User: The target is an HPr domain-containing protein from Fictibacillus: MKTYCFLQEKMNSRTISKLVHKANEFEECQIYFEFDNCQMNAKSMLSMSKLSGMAGLCCITAQGQDQQDALEGIREICAGKLV
The starting design is a nanobody: DVQLVESGGGLVQPGGSLRLSCAASGFTSDNYLLGWFRQAPGKEREFIGAIQVRDDKPYYAISERGRFTISRDNSKNTLYLQMNSLRPEDTAVYYCAAVRLSSKVIIVDEDFNYWGQGTLVTVSS

Predicted starting complex, target first:
Amino acid sequence: MKTYCFLQEKMNSRTISKLVHKANEFEECQIYFEFDNCQMNAKSMLSMSKLSGMAGLCCITAQGQDQQDALEGIREICAGKLV
Amino acid sequence: DVQLVESGGGLVQPGGSLRLSCAASGFTSDNYLLGWFRQAPGKEREFIGAIQVRDDKPYYAISERGRFTISRDNSKNTLYLQMNSLRPEDTAVYYCAAVRLSSKVIIVDEDFNYWGQGTLVTVSS
């Protein structure tokens, strides 16, 4: 299951940390961020730190149990809606 | 206000090519993202790709296998979708859409709010 976000600006480290934490709530779901040449494991802070240098179109993929809820939670953090 | 009109759809054989056009008007600035979407019968609408008006930089959905090219003619305010190596599964209504870039993040599946009426592409033997 995929969703796309367009990032006008580079993502800050606080938002990246929230995304990693949220992704780790879904133990039986594989979650990836993809940008052109780079795929990032959403559960790995080291992997996701690469987002700090990126803008443009990002693809977010969730595959597994609760994949729709996983994508919804990730989109809400990207849009700045989750506290 | 922003108006979008698609054209160029039709019947094409597998392996063929087709170029869709989207006549765009009513933009008050260059701060827009223009996109192509498609919807096959009984399926959810699918994002194909987008282009930013300000710099003409195209972006593509990862599922596109390099068969589609998005471009724009700035002098005519026209968005294009060049489709090559067409397959029966490409049969769909193709939509042009736009969104004003007013926030840091655009949720592609939700935030496009200007839409054309669509143009039908049928790929069949």
């Amino acid at each position: 299951m995929k969703t796309y976000c367009f990032l006008q600006e580079k993502m800050n480290s606080r938002t990246i940390s929230k995304l990693v934490h949220k992704a780790n709530e879904f133990e039986e779901c594989q979650i990836y961020f993809e940008f052109d040449n780079c795929q990032m494991n959403a559960k790995s802070m080291l992997s996701m730190s690469k987002l700090s240098g990126m803008a443009g179109l990002c693809c977010i993929t969730a595959q597994g149990q609760d994949q729709q809820d996983a994508l919804e939670g990730i989109r809400e953090i990207c849009a700045g809606k989750l506290v | 206000d922003v108006q979008l009109v698609e054209s160029g759809g039709g019947l094409v054989q597998p392996g063929g090519s087709l170029r869709l056009s989207c006549a765009a008007s009513g933009f008050t600035s260059d701060n827009y993202l223009l996109g192509w979407f498609r919807q096959a019968p009984g399926k959810e609408r699918e994002f194909i790709g987008a282009i930013q008006v300000r710099d003409d930089k195209p972006y593509y959905a990862i599922s596109e296998r390099g068969r589609f090219t998005i471009s724009r003619d700035n002098s005519k305010n026209t968005l294009y979708l060049q489709m090559n190596s067409l397959r029966p599964e490409d049969t769909a209504v193709y939509y042009c859409a736009a969104v004003r870039l007013s926030s840091k993040v655009i949720i592609v599946d939700e935030d496009f709010n200007y839409w054309g009426q669509g143009t039908l592409v049928t790929v069949s033997s």
How does it sit?

Advisor: Every structure and binding outcome here is computed, not measured. Numbering runs sequentially along each chain, without an antibody scheme.

The binder's CDR3 lies along a target strand, with K104, I106 and V108 pairing backbones with target Q8, F6 and Y4. Binder L33, F47, Y59 and A61 cover the patch around target Y4, F6 and L57, while binder E110 forms a salt bridge with target R75. This is our template, meaning the best design so far, on which mutations are made.

User: What does Y59→V/V108→Y do?

Advisor: Computed binding goes down sharply. Binder Y59 covers target F6, G56 and L57 in the template, and V108 sits against target Y4 and C5. The variant has no reliable pose, so lost aromatic packing and crowding are only possible explanations.

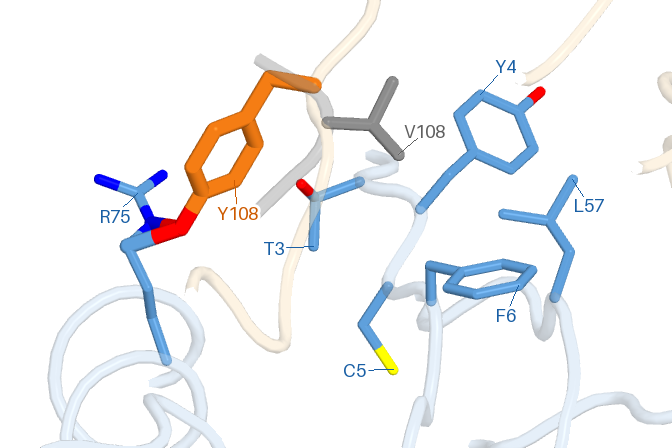
V108→Y near target Y4 and C5, with the old side chain gray, the new one orange and target residues blue. In every panel, a dashed line is a polar contact in that particular model; the description keeps to bonds found in a majority of the models.

User: And S102→Y/V108→F?

Advisor: Computed binding goes down. Binder F108 reaches target T3, I60, R75 and C78 but loses the backbone pairing with target Y4, and Y102 makes no lasting contact. The extra packing may not repay the disturbed strand.

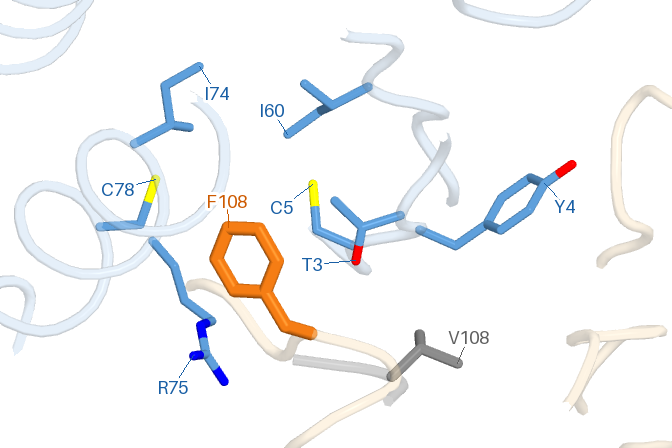
V108→F among target Y4, C5, I60, R75 and C78.

User: What about V105→I/E110→A?

Advisor: Computed binding holds about level, and the template stays. Binder I105 touches target L7 and C78 just as valine does. A110 gives up the salt bridge to target R75, which suggests that bridge is dispensable in this pose.

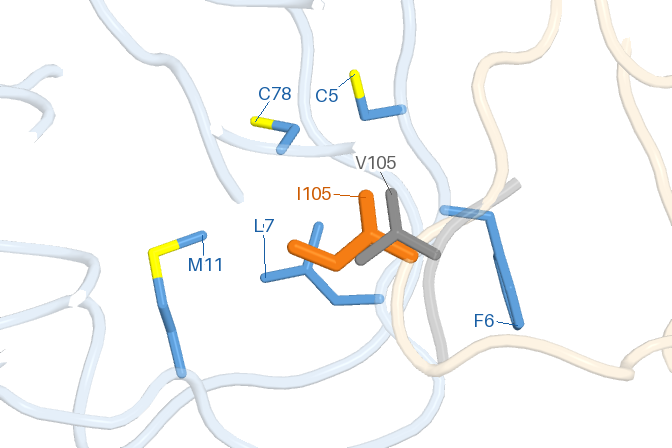
V105→I beside target L7 and C78.

User: How does L34→M/D109→P fare?

Advisor: It sends computed binding far down. Binder position 34 stays off the interface, while P109 loses aspartate's hydrogen bond to target T3. The pose shifts, and binder L101 lets go of target F6 and Q8. Proline's constrained backbone may distort the paired strand.

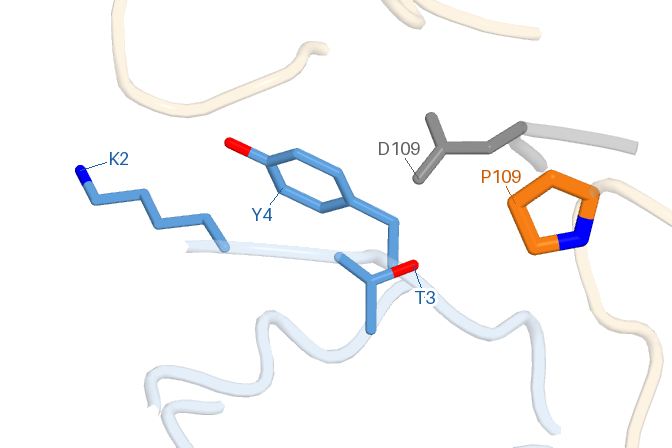
D109→P near target K2, T3 and Y4.

User: What happens with S103→T/I107→Q?

Advisor: There is little change in computed binding, and neither mutation is kept. Binder T103 preserves the backbone hydrogen bond to target Q8. Q107 leaves target A79 but still lies against R75, so a neutral polar side chain seems tolerable there.

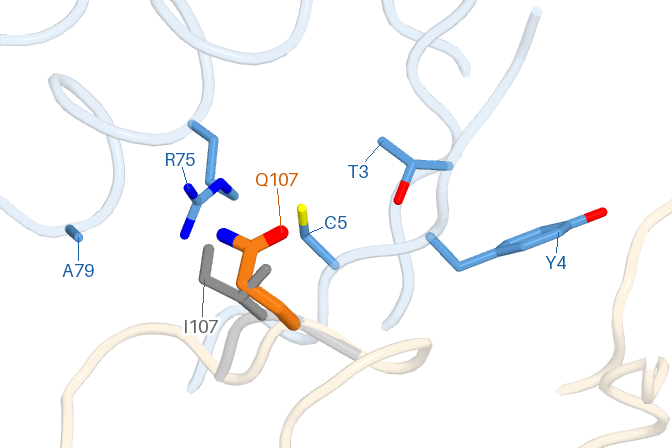
I107→Q beside target R75 and A79.

User: And I107→D/D109→E?

Advisor: Computed binding goes down. Binder D107 loses isoleucine's packing against target R75 and A79, and E109 loses the hydrogen bond to target T3. Short, charged aspartate probably offers too little nonpolar surface, though either mutation could be responsible.

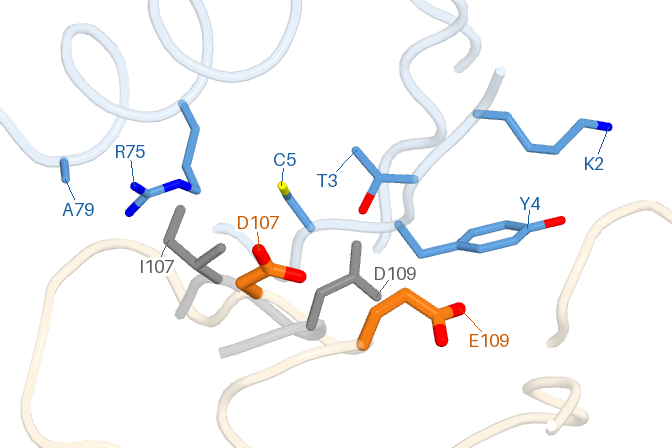
I107→D/D109→E near target T3, Y4, R75 and A79.

User: What comes of L33→Y/V105→Q?

Advisor: Computed binding goes up, and this design becomes the template. Binder Y33 rests on target F6, as leucine does. Where valine touches target L7 and C78, Q105 lies against target K10 and M11 and hydrogen bonds to T15 and the N12 backbone. Its amide plausibly suits this polar site, though its effect is not isolated.

The pose also shifts, moving the strand pairing along by a residue: binder Q105 now pairs with target Q8, and binder I107 with target F6. Binder L101 loses its hold on both.

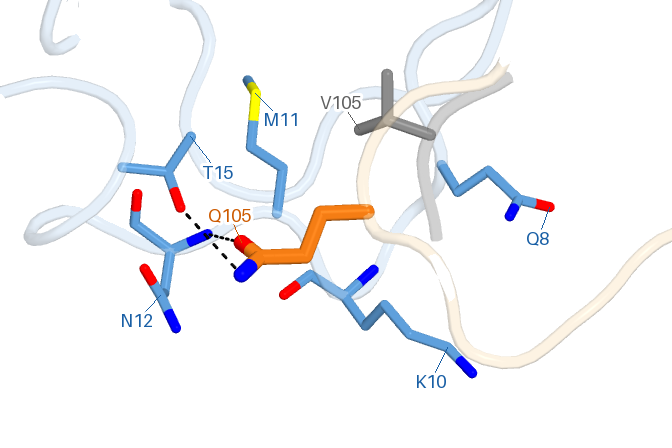
V105→Q near target Q8, K10, M11, N12 and T15, with the old binder laid onto the new pose.

User: What does S103→G/I107→Y do?

Advisor: Computed binding goes down steeply. Binder Y107 retains the pairing with target F6 and packing against Q8, while G103 loses only a glancing touch on target K10. Binder K104 loses its backbone hydrogen bond to target Q8, but other contacts form. The contacts hardly explain such a drop; glycine may loosen the loop.

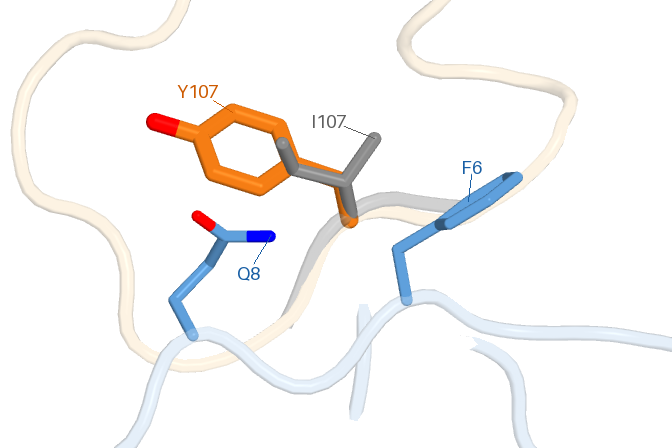
I107→Y beside target F6 and Q8.

User: How about Y59→S/I107→L?

Advisor: That takes computed binding down a long way. Binder L107 keeps isoleucine's contacts, but S59 touches only target L57, losing F6 and G56. Removing the broad aromatic ring is the likelier cause.

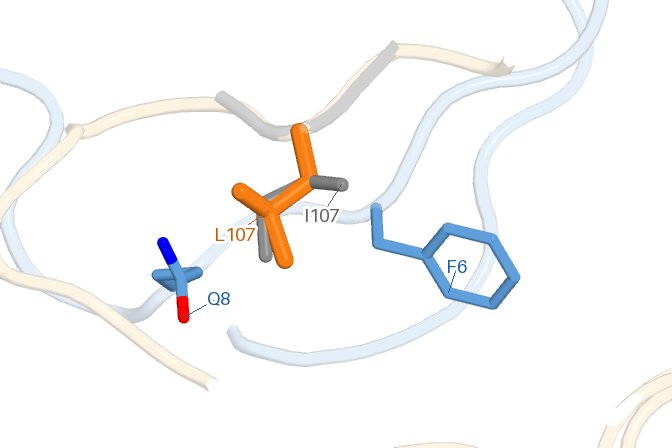
I107→L beside target F6 and Q8.

User: And S102→D/V108→I?

Advisor: Computed binding goes up, so both mutations enter the template. The backbone hydrogen bond from binder position 102 moves from target Q8 to K10. I108 rests on target C78, where valine touches both C78 and A79. These small differences do not clearly explain the gain.

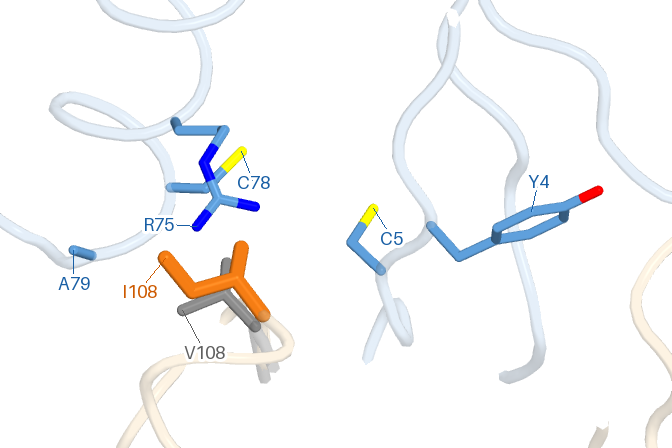
V108→I near target C5, C78 and A79.

User: What happens with Q105→W/I106→Q?

Advisor: Computed binding goes far down, and no dependable pose emerges. Tryptophan cannot reproduce binder Q105's amide bonds to target N12 and T15. Glutamine also puts a polar group where binder I106 nestles among target C5, L7, M11 and C78. Either could be damaging.

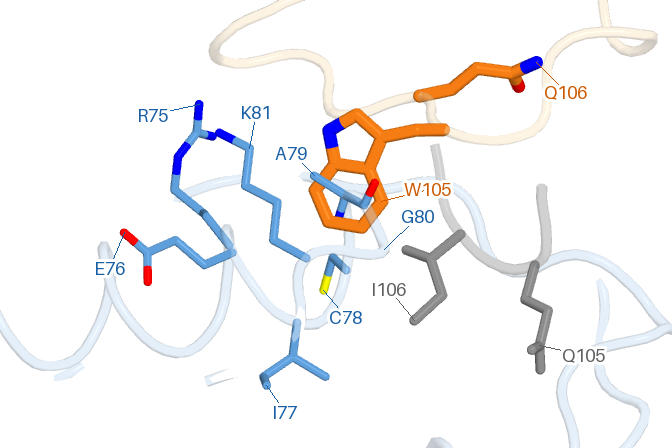
Q105→W/I106→Q laid onto the template's pose, with target R75 through K81 drawn.

User: What about A50→R/E110→W?

Advisor: Computed binding goes down heavily. In the template, binder A50 touches target F6 and E110 forms a salt bridge with target R75. The variant cannot be placed with confidence, but arginine may be too large for alanine's space, and tryptophan removes the bridging charge.

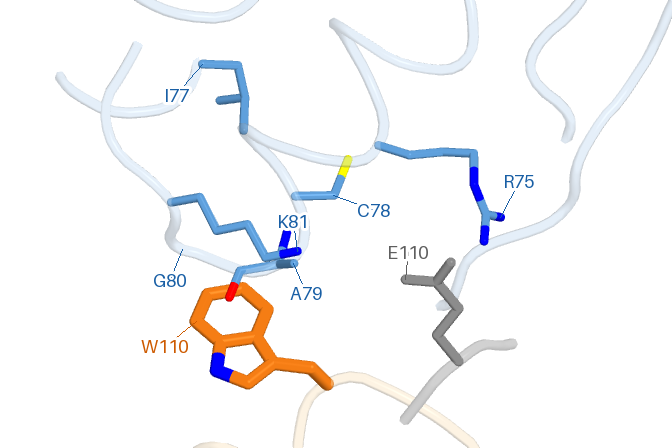
E110→W laid onto the template's pose, near target R75, C78 and A79.

User: And K104→R/Q105→G?

Advisor: Again computed binding goes down sharply, leaving the pose uncertain. Binder K104 bonds to target Q8 through backbone, which arginine could in principle preserve. Glycine removes the whole side chain that reaches target N12 and T15, making it the stronger suspect.

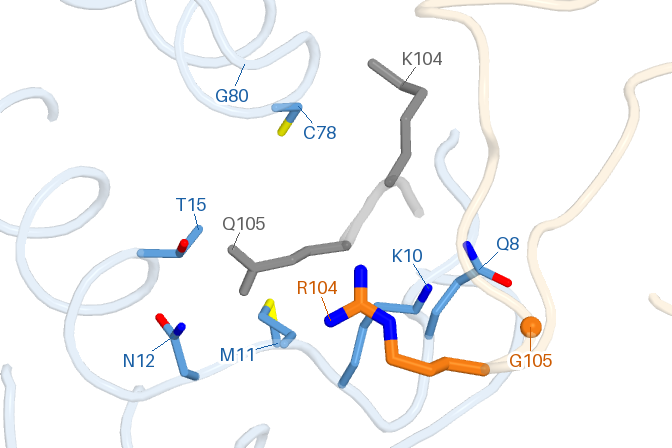
K104→R/Q105→G laid onto the template's pose, near target Q8, N12 and T15.

User: How does S103→G/I107→V fare?

Advisor: Computed binding goes down by a wide margin. Binder V107 maintains the contacts with target F6 and Q8, but G103 no longer brushes target K10, and D102 loses its backbone hydrogen bond there. Both G103 designs do badly, consistent with an overly flexible loop.

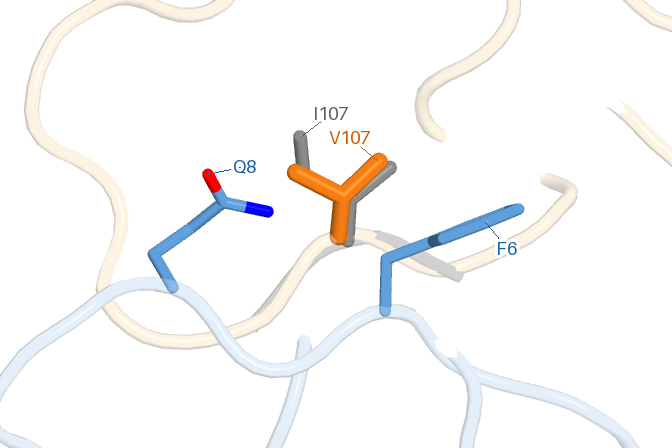
I107→V beside target F6 and Q8.

User: What about A50→V/I107→V?

Advisor: Computed binding goes down. Binder V50 still touches target F6 and V107 adds packing there, but binder Y59 loses that ring, perhaps through crowding. Since the previous design shares I107→V and falls further, S103→G appears costlier than A50→V.

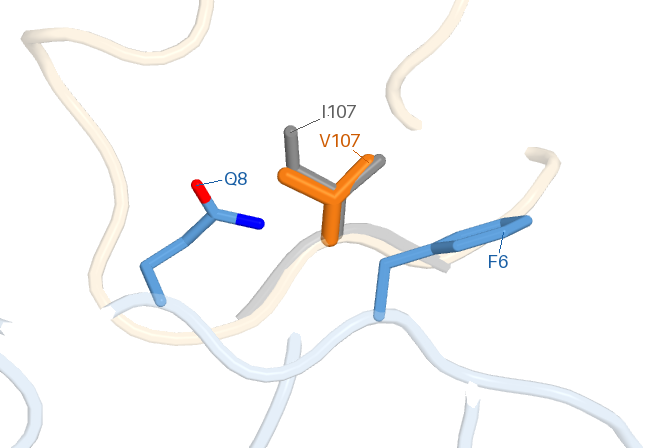
I107→V with target F6 and Q8.

User: What does K104→L/D109→L do?

Advisor: Computed binding goes up, making this the template. Binder L104 keeps the backbone hydrogen bond to target Q8 and adds packing against G80. L109 trades a salt bridge with target R75 for contact with Y4.

Binder S103 and Q105 also gain backbone pairing with target V83 and K81, though D102 releases target K10 and I106 leaves target L7. Nonpolar packing and engagement of the target's tail may both help, and neither leucine can be credited alone.

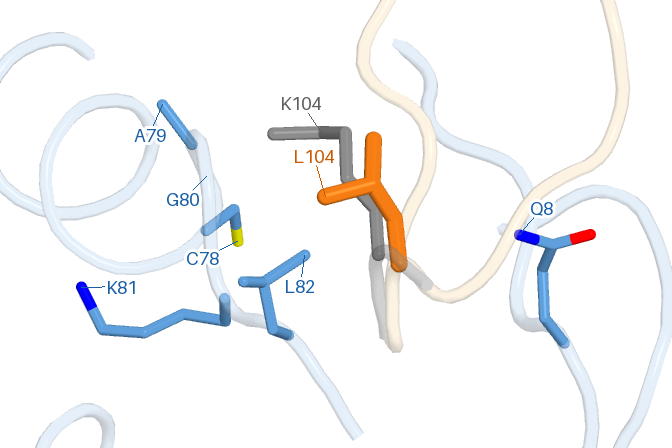
K104→L near target Q8, G80 and K81.

User: And L101→M/I106→T?

Advisor: This brings computed binding down. Binder M101 only grazes target Q8, which leucine packs against. T106 keeps target M11 and hydrogen bonds to the C78 backbone, but loses packing with C5 and C78. That sulfur-rich patch seems to prefer a larger nonpolar side chain.

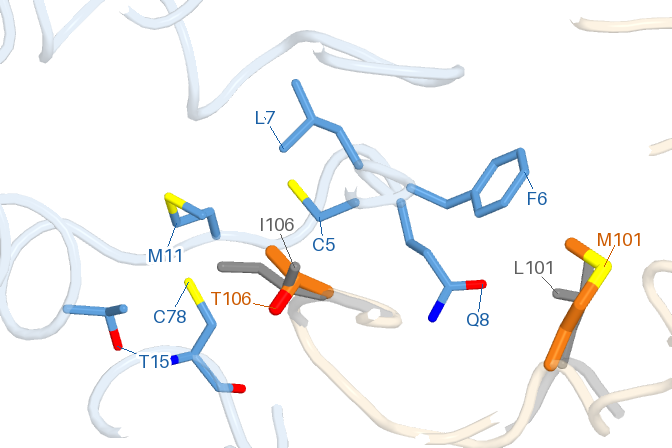
L101→M/I106→T near target C5, Q8, M11 and C78.

User: What comes of Q105→P/L109→I?

Advisor: Computed binding goes down greatly. Binder I109 stays on target Y4 and adds backbone pairing. P105 still pairs with target Q8 but loses the hydrogen bonds to N12, T15, K81 and L82, and binder S103 releases target V83. Losing that network probably outweighs the new contacts.

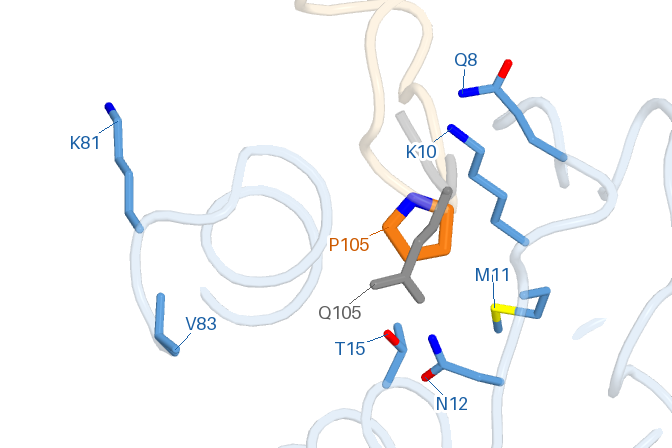
Q105→P among target Q8, N12, T15, K81 and V83.

User: How about D102→N/Q105→L?

Advisor: Computed binding goes down. Binder N102 loses only a faint touch on target Q8. L105 retains the pairing with target Q8 and K81 and most of the packing, but loses contact with M11 and the hydrogen bonds to N12, T15 and L82. Similar bulk apparently cannot replace the amide.

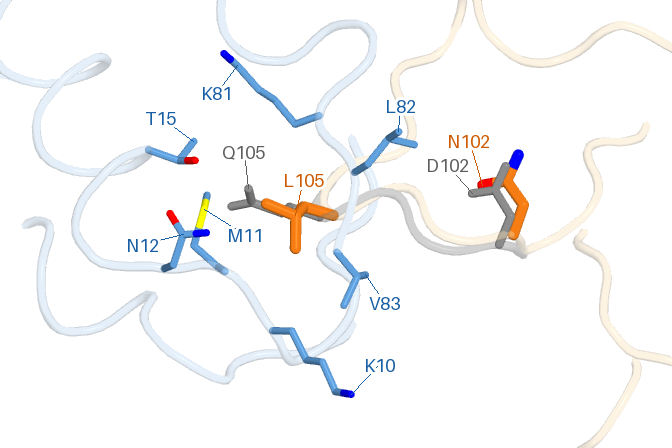
D102→N/Q105→L near target K10, N12, T15 and L82.

User: Which design comes out best?

Advisor: The one carrying L33→Y/S102→D/K104→L/V105→Q/V108→I/D109→L, whose computed binding is far above the start and whose predicted interface is confident: DVQLVESGGGLVQPGGSLRLSCAASGFTSDNYYLGWFRQAPGKEREFIGAIQVRDDKPYYAISERGRFTISRDNSKNTLYLQMNSLRPEDTAVYYCAAVRLDSLQIIILEDFNYWGQGTLVTVSS

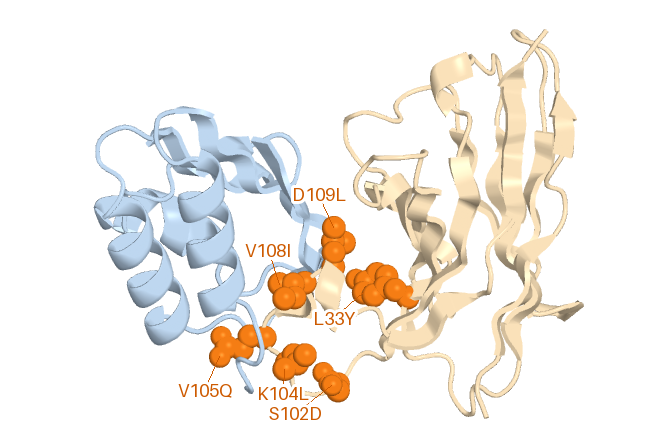
The final complex, with the target pale blue, the binder pale orange and side chains that differ from the start as orange spheres.

User: What does this target want from a binder?

Advisor: The predictions favor a CDR3 that pairs backbones with target F6 and Q8 and with the tail at K81 and V83. Glutamine at binder position 105 appears central, bonding to target N12, T15 and L82. Around it they favor nonpolar side chains: binder I106 against target C5, M11 and C78, I107 over F6 and Q8, I108 against C78 and A79, and leucines at 104 and 109 against G80 and Y4. Binder aromatics Y33, F47, Y59 and F112 surround target F6, and binder position 50 seems best left small.

They disfavor replacing binder Q105, shrinking Y59, making 106 polar, or putting glycine at 103. In the starting pose, designs with an aromatic at 108 or proline at 109 also fare worse. Because the mutations come in pairs, these preferences for single positions remain inferences.